# Side chains at the interface of a NimA minibinder

The target is the bacterial nitroimidazole reductase NimA: MRRKEFGMEDWQEVEQFMSEMTFGILGTTGEDGYPNLKALNFVYWDGAIYAHGSKVGEKISDLGRNPLVTFAISKEYALIPSYFTEPVYACPATAFFKSVVIKGKAVLVEDLEEKAKALGVFMEKLQPEGGYEPFSLENPGYVSQIRGVAVIRIDVDDVSAKFKFGQNMKGAKREAVVSGLENRGKELDEETVRLMKLYCPAHKEG

The starting binder has 74 residues: GVSDEDFRTLMEVFDEMVDQVDAAAAKGGNDEQGHQIGRRAFRKFKRLVDSEAAHQMMLNFIAFALGVDEFDPN

Structure prediction before any mutation:
């Protein structure tokens, strides 16, 4: 597998983000040369991205022609208005977010045990409280359903991550953004402040 | 609920549908072909089984296979 090297702490943050997100965007190569994009529920499990869906359609046809794919996972954390730091001009307006882009090769999983396990891992993520019969090849109703669905495994070749939380902001500007988010207090603003502090280059020096 | 007999019929018709989807996939089948296969399967199932609970279960099985939240049999 060819990929950018991540340090242990960086990779743990990427894995944690992937565990929190429930869907991503699969990018395939269209017959006409346009990239085709599809939102898919996914899990990261056993070193690969797994998604499931129909055995027919554009994404499956595209994979038959070219197994090389991208898979993107993003989450917006906060819009940062210019007036947190700049009283007149719009220039400092931006967004804080996490983004992970995976390049890899997609395989349609044929092994029913692998399909069952991947669907099980997805259900553990979606519905950790239970309330359903586990996927099992010993259950005749599930055997048919597992056979009937496509499970796509993306074997990862490269991972590119961007976690943008004002890491290049200095002194008073950083504090103004932190204060602005604390005062605004929208749904993710508190978590955004925590991540600004966590990812600050200076925070690791005692 | 769904009787054991109706469930066996459901599995037989659904497995036939999956075989048809597999054949369509091998030929590069599109979403419309998958939907048509599902519609034919549901019509066949309705001719064999008169239970509303079984019909809803079959619709749920088809929806899962076709990657949709709800399968429209019309």
């Amino acid at each position: 597998m060819r990929r950018k090297e991540f340090g242990m702490e960086d990779w743990q943050e990427v894995e944690q983000f992937m565990s929190e997100m429930t869907f991503g965007i699969l990018g395939t190569t269209g017959e006409d040369g346009y990239p085709n994009l599809k939102a898919l529920n996914f899990v990261y499990w056993d070193g690969a991205i797994y998604a499931h869906g129909s055995k027919v359609g554009e994404k499956i046809s595209d994979l038959g022609r070219n197994p090389l794919v991208t898979f993107a996972i993003s989450k917006e954390y906060a819009l940062i208005p210019s007036y947190f730091t700049e009283p007149v001009y719009a220039c400092p307006a931006t967004a804080f977010f996490k983004s992970v882009v995976i390049k890899g090769k997609a395989v349609l999983v044929e092994d029913l045990e692998e399909k069952a396990k991947a669907l099980g891992v997805f259900m553990e993520k979606l519905q950790p409280e239970g309330g359903y019969e586990p996927f099992s090849l010993e259950n005749p109703g599930y055997v048919s359903q597992i056979r009937g669905v496509a499970v796509i495994r993306i074997d990862v070749d490269d991972v590119s991550a961007k976690f943008k939380f004002g890491q290049n902001m200095k002194g008073a500007k950083r504090e103004a953004v932190v204060s602005g988010l604390e005062n605004r207090g929208k749904e993710l603003d508190e978590e955004t402040v925590r991540l600004m502090k966590l990812y600050c280059p200076a925070h690791k020096e005692g | 609920g769904v009787s054991d007999e109706d469930f066996r019929t459901l599995m037989e018709v659904f497995d036939e549908m999956v075989d048809q989807v597999d054949a369509a996939a091998a030929k590069g089948g599109n979403d419309e072909q998958g939907h048509q296969i599902g519609r034919r399967a549901f019509r066949k199932f309705k001719r064999l089984v008169d239970s509303e609970a079984a019909h809803q279960m079959m619709l749920n099985f088809i929806a899962f296979a076709l990657g949709v939240d709800e399968f429209d049999p019309n």

The site on NimA includes a loop from Ser54 to Gly57 and a helical stretch from Pro140 to Gly148. The binder's first helix lies against this stretch and offers acidic side chains to target Lys55 and Arg147. The following binder loop meets target Gly57, while the third helix reaches target Leu119, Gln145 and Val149. All structures and binding effects described here are computed predictions, not measurements.

## Round 1: G28L

Is predicted binding to NimA diminished in the G28L variant?

Result: Yes, greatly. Binder Gly28 is a loop residue that only grazes target Ser61. With leucine the binder cannot be placed reliably, so its new contacts are unknown. The branched, nonpolar side chain may fit this turn poorly.

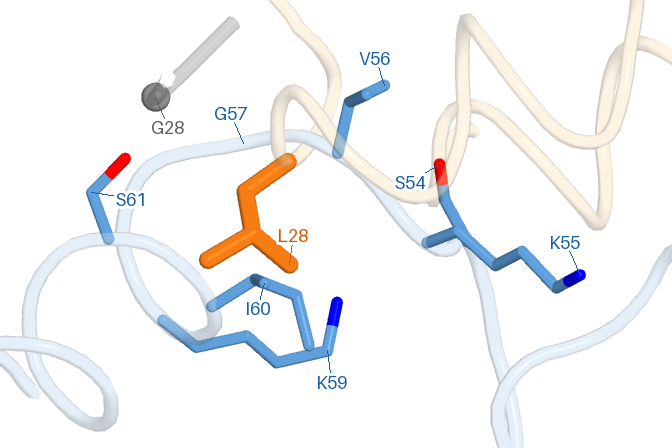
G28L is overlaid on the earlier pose near target Ser54 to Gly57 and Ser61, with the old side chain gray, the new one orange and target residues blue. Here and below, any dashes link polar atoms that lie close in one sampled model; the text goes by what most predictions agree on, which may be fewer bonds.

## Round 2: D22W

Imagine the starting binder with only D22W. How would its affinity compare?

Result: Predicted affinity is much lower. Asp22, on the binder's first helix, forms salt bridges with target Lys55 and Arg147. The variant has no dependable modelled pose, but a bulky, uncharged ring plausibly suits these positive neighbours less well than a small acid.

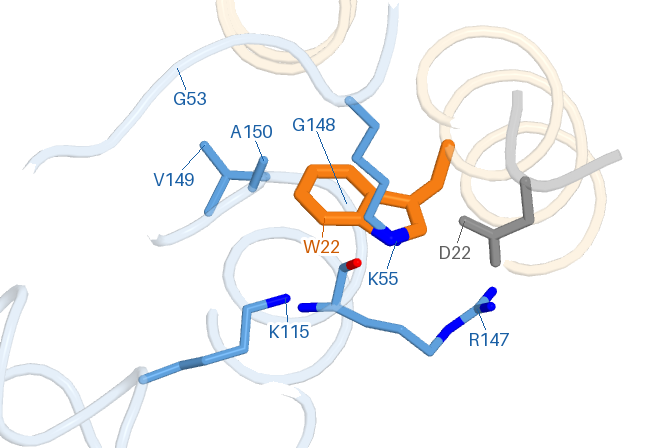
D22W is overlaid on the earlier pose near target Lys55, Arg147 and Gly148.

## Round 3: N30S

What would you expect if N30S were applied to the binder?

Result: Expect stronger binding. Asparagine and serine at this binder loop position both just brush target Val56 and Gly57, so the contacts do not explain the gain. A smaller polar residue may suit the turn. N30S is carried forward.

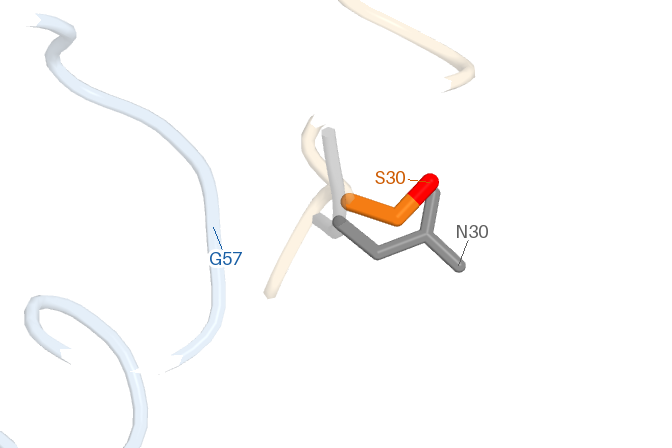
N30S is shown beside target Gly57.

## Round 4: D15L

Does D15L diminish predicted binding relative to the best design so far?

Result: Yes, it does. Asp15, on the binder's first helix, makes a hydrogen bond to target Ser144 and a salt bridge to target Arg147. Leucine merely rests against that serine, and binder Asp22 also loses its bridge to the arginine. Packing shifts elsewhere apparently cannot repay these polar losses.

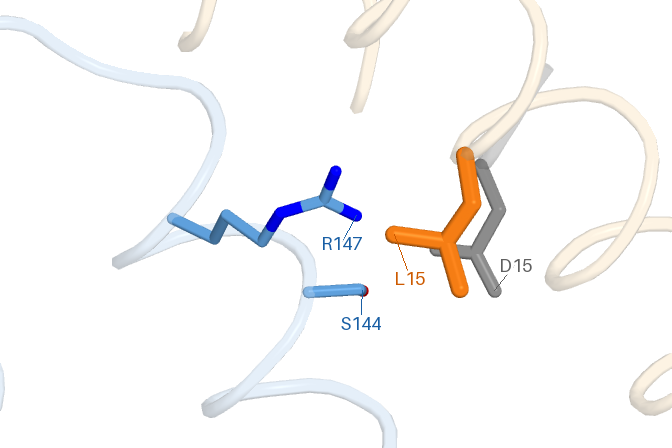
D15L is shown with target Ser144 and Arg147.

## Round 5: F64S

Suppose the best design so far acquires F64S. How would its affinity compare?

Result: Computed affinity is far lower. Phe64, on the binder's third helix, nestles among target Leu119, Phe135, Gln145 and Val149. Serine keeps only a faint contact with the valine, probably leaving this largely hydrophobic patch uncovered.

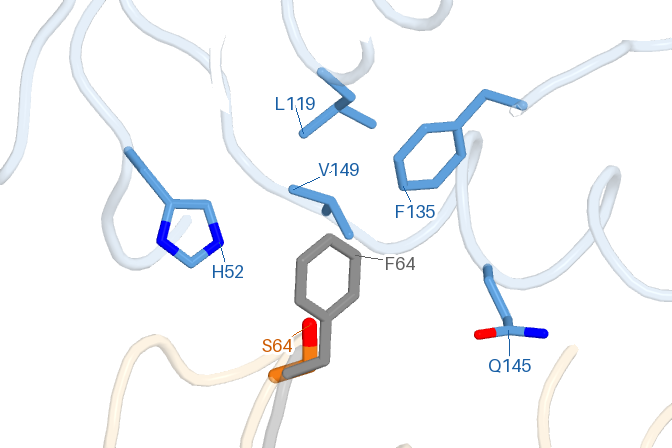
F64S is shown among target His52, Leu119, Phe135, Gln145 and Val149.

## Round 6: G67L

What would you expect from G67L?

Result: Expect much weaker binding. Gly67, in the loop after the binder's third helix, lightly touches target Gly53 and Ser54. Leucine presses against target His52 and Gly53, yet the added contact brings no net benefit. The position may need glycine's small size or backbone freedom.

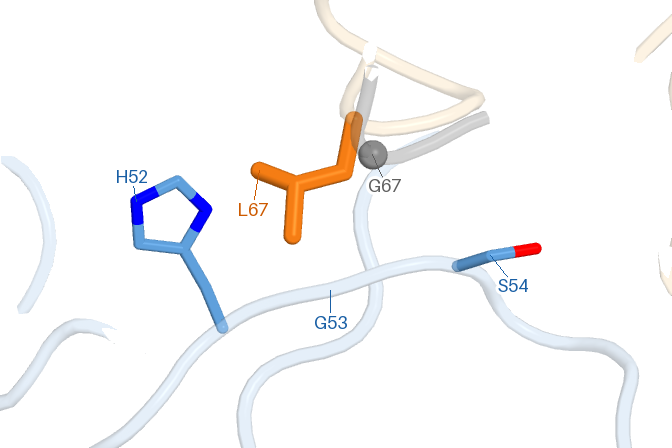
G67L is shown with target His52, Gly53 and Ser54.

## Round 7: A25K

Is modelled binding diminished in the A25K variant?

Result: No, it is about the same. Alanine and lysine on the binder's first helix both lie against target Lys55. The flexible new side chain may hold its charge away from that positive neighbour. Binder Ala25 stays.

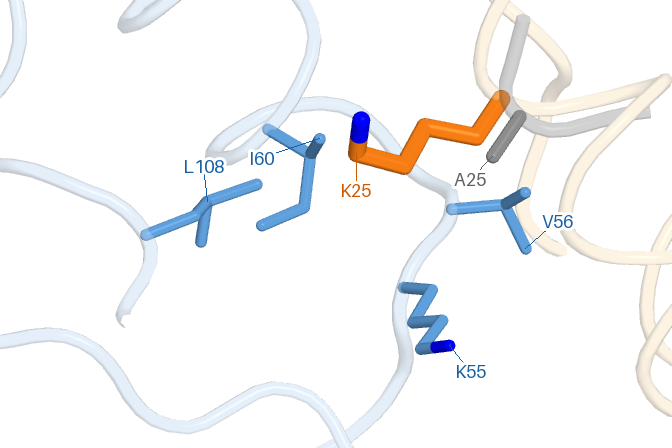
A25K is shown with target Lys55, Val56, Ile60 and Leu108.

## Round 8: L66Y

Imagine a version that differs from the best design so far only by L66Y. How would its affinity compare?

Result: Predicted affinity is lower. Either residue on the binder's third helix scarcely reaches target Ser54. Elsewhere, binder Phe7 leaves target Gly141, while binder Val21 and Asp31 gain contacts with the target loop. These mixed shifts offer no clear explanation.

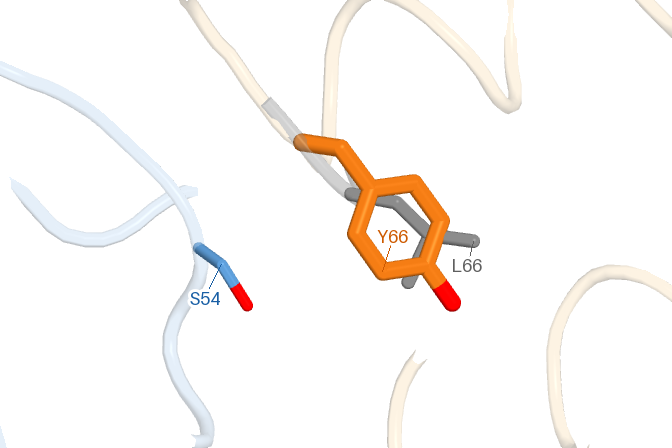
L66Y is shown beside target Ser54.

## Round 9: S30L

What would you expect if S30L were applied?

Result: Expect far weaker binding. Leucine, like serine, only skims target Val56 and Gly57, so the contacts reveal no cause. With serine ahead of both asparagine and leucine, this binder loop position seems to prefer a small polar residue.

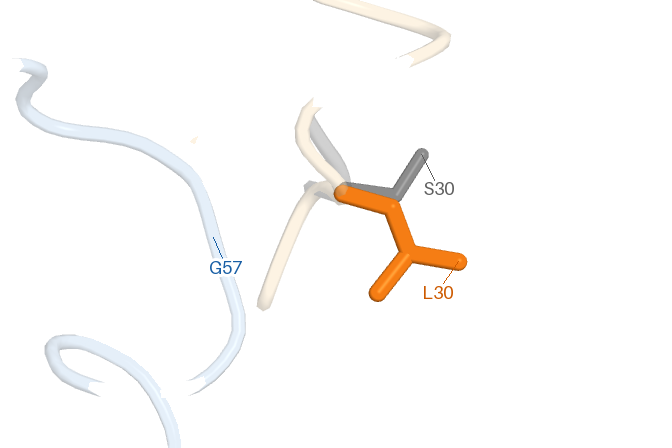
S30L is shown beside target Gly57.

## Round 10: V18D

Does V18D diminish predicted binding?

Result: No, it is essentially undiminished. Val18, on the binder's first helix, sits against target Arg147 and Gly148, whereas aspartate forms a salt bridge with target Lys55. Binder Asp19 and Asp22 meanwhile lose their bridges to target Arg147, so gains and losses may cancel. Valine is retained.

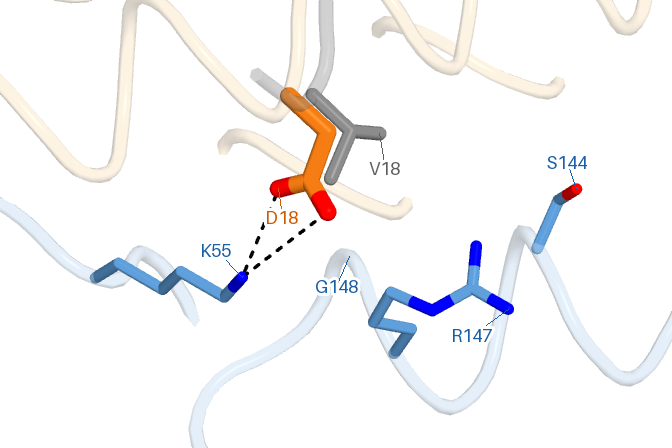
V18D is shown with target Lys55, Ser144, Arg147 and Gly148.

## Round 11: G29A

Picture the best design so far with G29A. How would its affinity compare?

Result: Modelled affinity is higher. In the binder loop, Gly29 makes a backbone-to-backbone hydrogen bond with target Gly57. Alanine preserves it and sets a methyl group against target Val56, a small hydrophobic contact that probably explains the gain. G29A is kept alongside N30S.

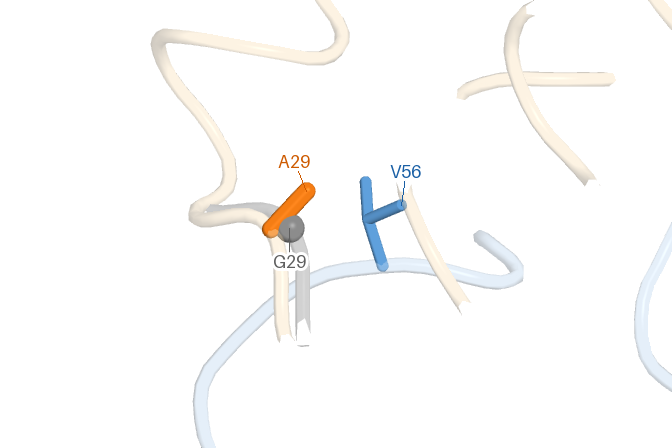
G29A is shown beside target Val56.

## Round 12: G34Y

What would you expect on adding G34Y?

Result: Expect much weaker binding. Gly34, on the binder's second helix, makes only glancing contact with target Val56. No trustworthy placement emerges for the variant, although one possible reason for the loss is a lack of room for the aromatic ring.

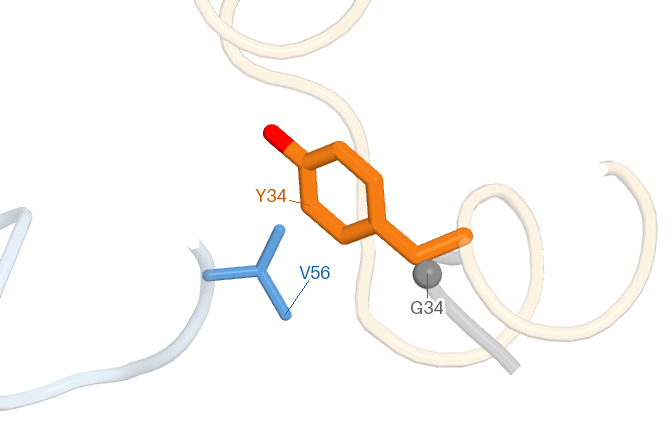
G34Y is shown beside target Val56.

## Round 13: G28N

Is computed binding diminished in the G28N variant?

Result: No, it is roughly unchanged. Asparagine in the binder loop settles against target Ser61, which glycine hardly reaches. It adopts glycine-like turn conformations more readily than leucine, which may explain the contrast with round 1, though the neighbouring loop residues now differ too. Binder Gly28 stays.

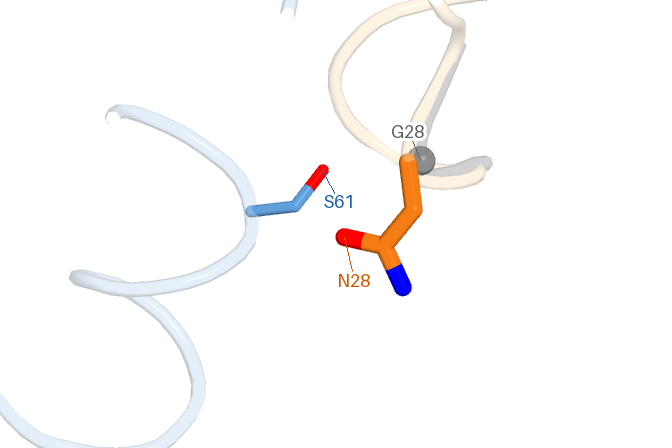
G28N is shown beside target Ser61.

## Round 14: M11L

Imagine M11L as the only change to the best design so far. How would affinity compare?

Result: Predicted affinity is higher. Met11, on the binder's first helix, grazes target Pro140, while leucine fits against its nonpolar ring. Binder Phe61 gains contact with target Gly141 as binder Phe7 loses it, and binder Phe14 leaves target Gln145. The closer fit on proline may outweigh those losses. M11L is carried forward.

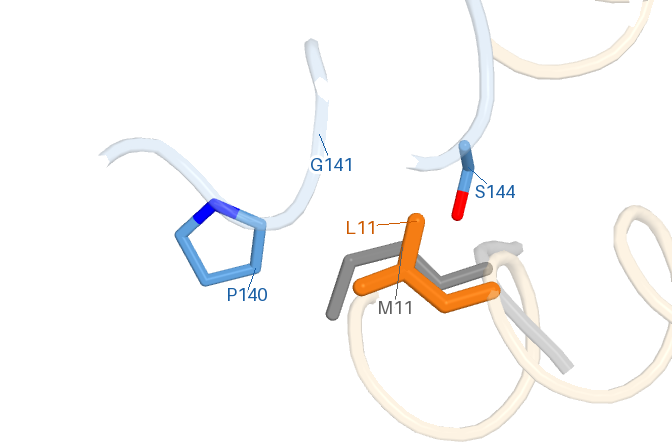
M11L is shown with target Pro140, Gly141 and Ser144.

## Round 15: F64N

What would you expect from F64N?

Result: Expect weaker binding. Binder Phe64 covers target Leu119, Gln145 and Val149, but asparagine only brushes the latter two. As with serine, a smaller polar side chain seems unable to replace the ring's hydrophobic packing.

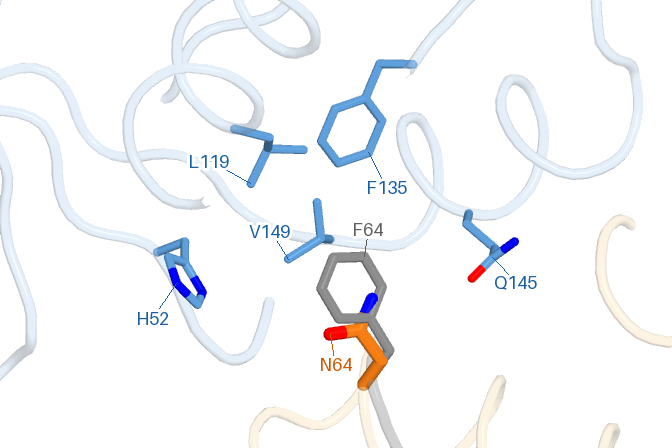
F64N is shown among target His52, Leu119, Phe135, Gln145 and Val149.

## What does NimA want from a binder?

The best design of the series combines M11L, G29A and N30S and is predicted to bind far better than the start: GVSDEDFRTLLEVFDEMVDQVDAAAAKGASDEQGHQIGRRAFRKFKRLVDSEAAHQMMLNFIAFALGVDEFDPN

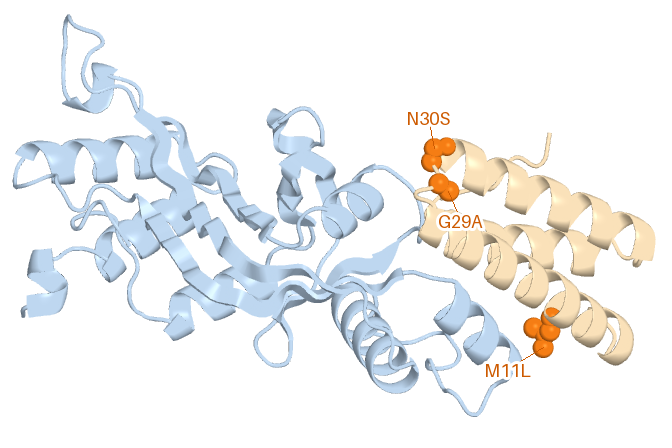
The final complex shows the target in pale blue and the binder in pale orange, with side chains that differ from the start as orange spheres.

In this confidently modelled interface, the predictions favor a large hydrophobic residue at binder position 64, against target Leu119, Gln145 and Val149, and leucine at binder position 11, against target Pro140. Binder Phe14, Val21 and Phe61 add packing, though none is varied here.

They also favor acids facing the target's positive residues: binder Asp15 and Asp19 pair with target Arg147, and binder Asp22 with target Lys55. In the binder loop they favor small residues, with Ala29 touching target Val56 while keeping its backbone bond to target Gly57, and polar Ser30 beside it.

On the binder, the predictions argue against nonpolar replacements for Asp15 or Asp22, small polar replacements for Phe64, leucine at 28, 30 or 67, and tyrosine at 34 or 66. V18D, A25K and G28N are each tolerated but bring no clear predicted gain.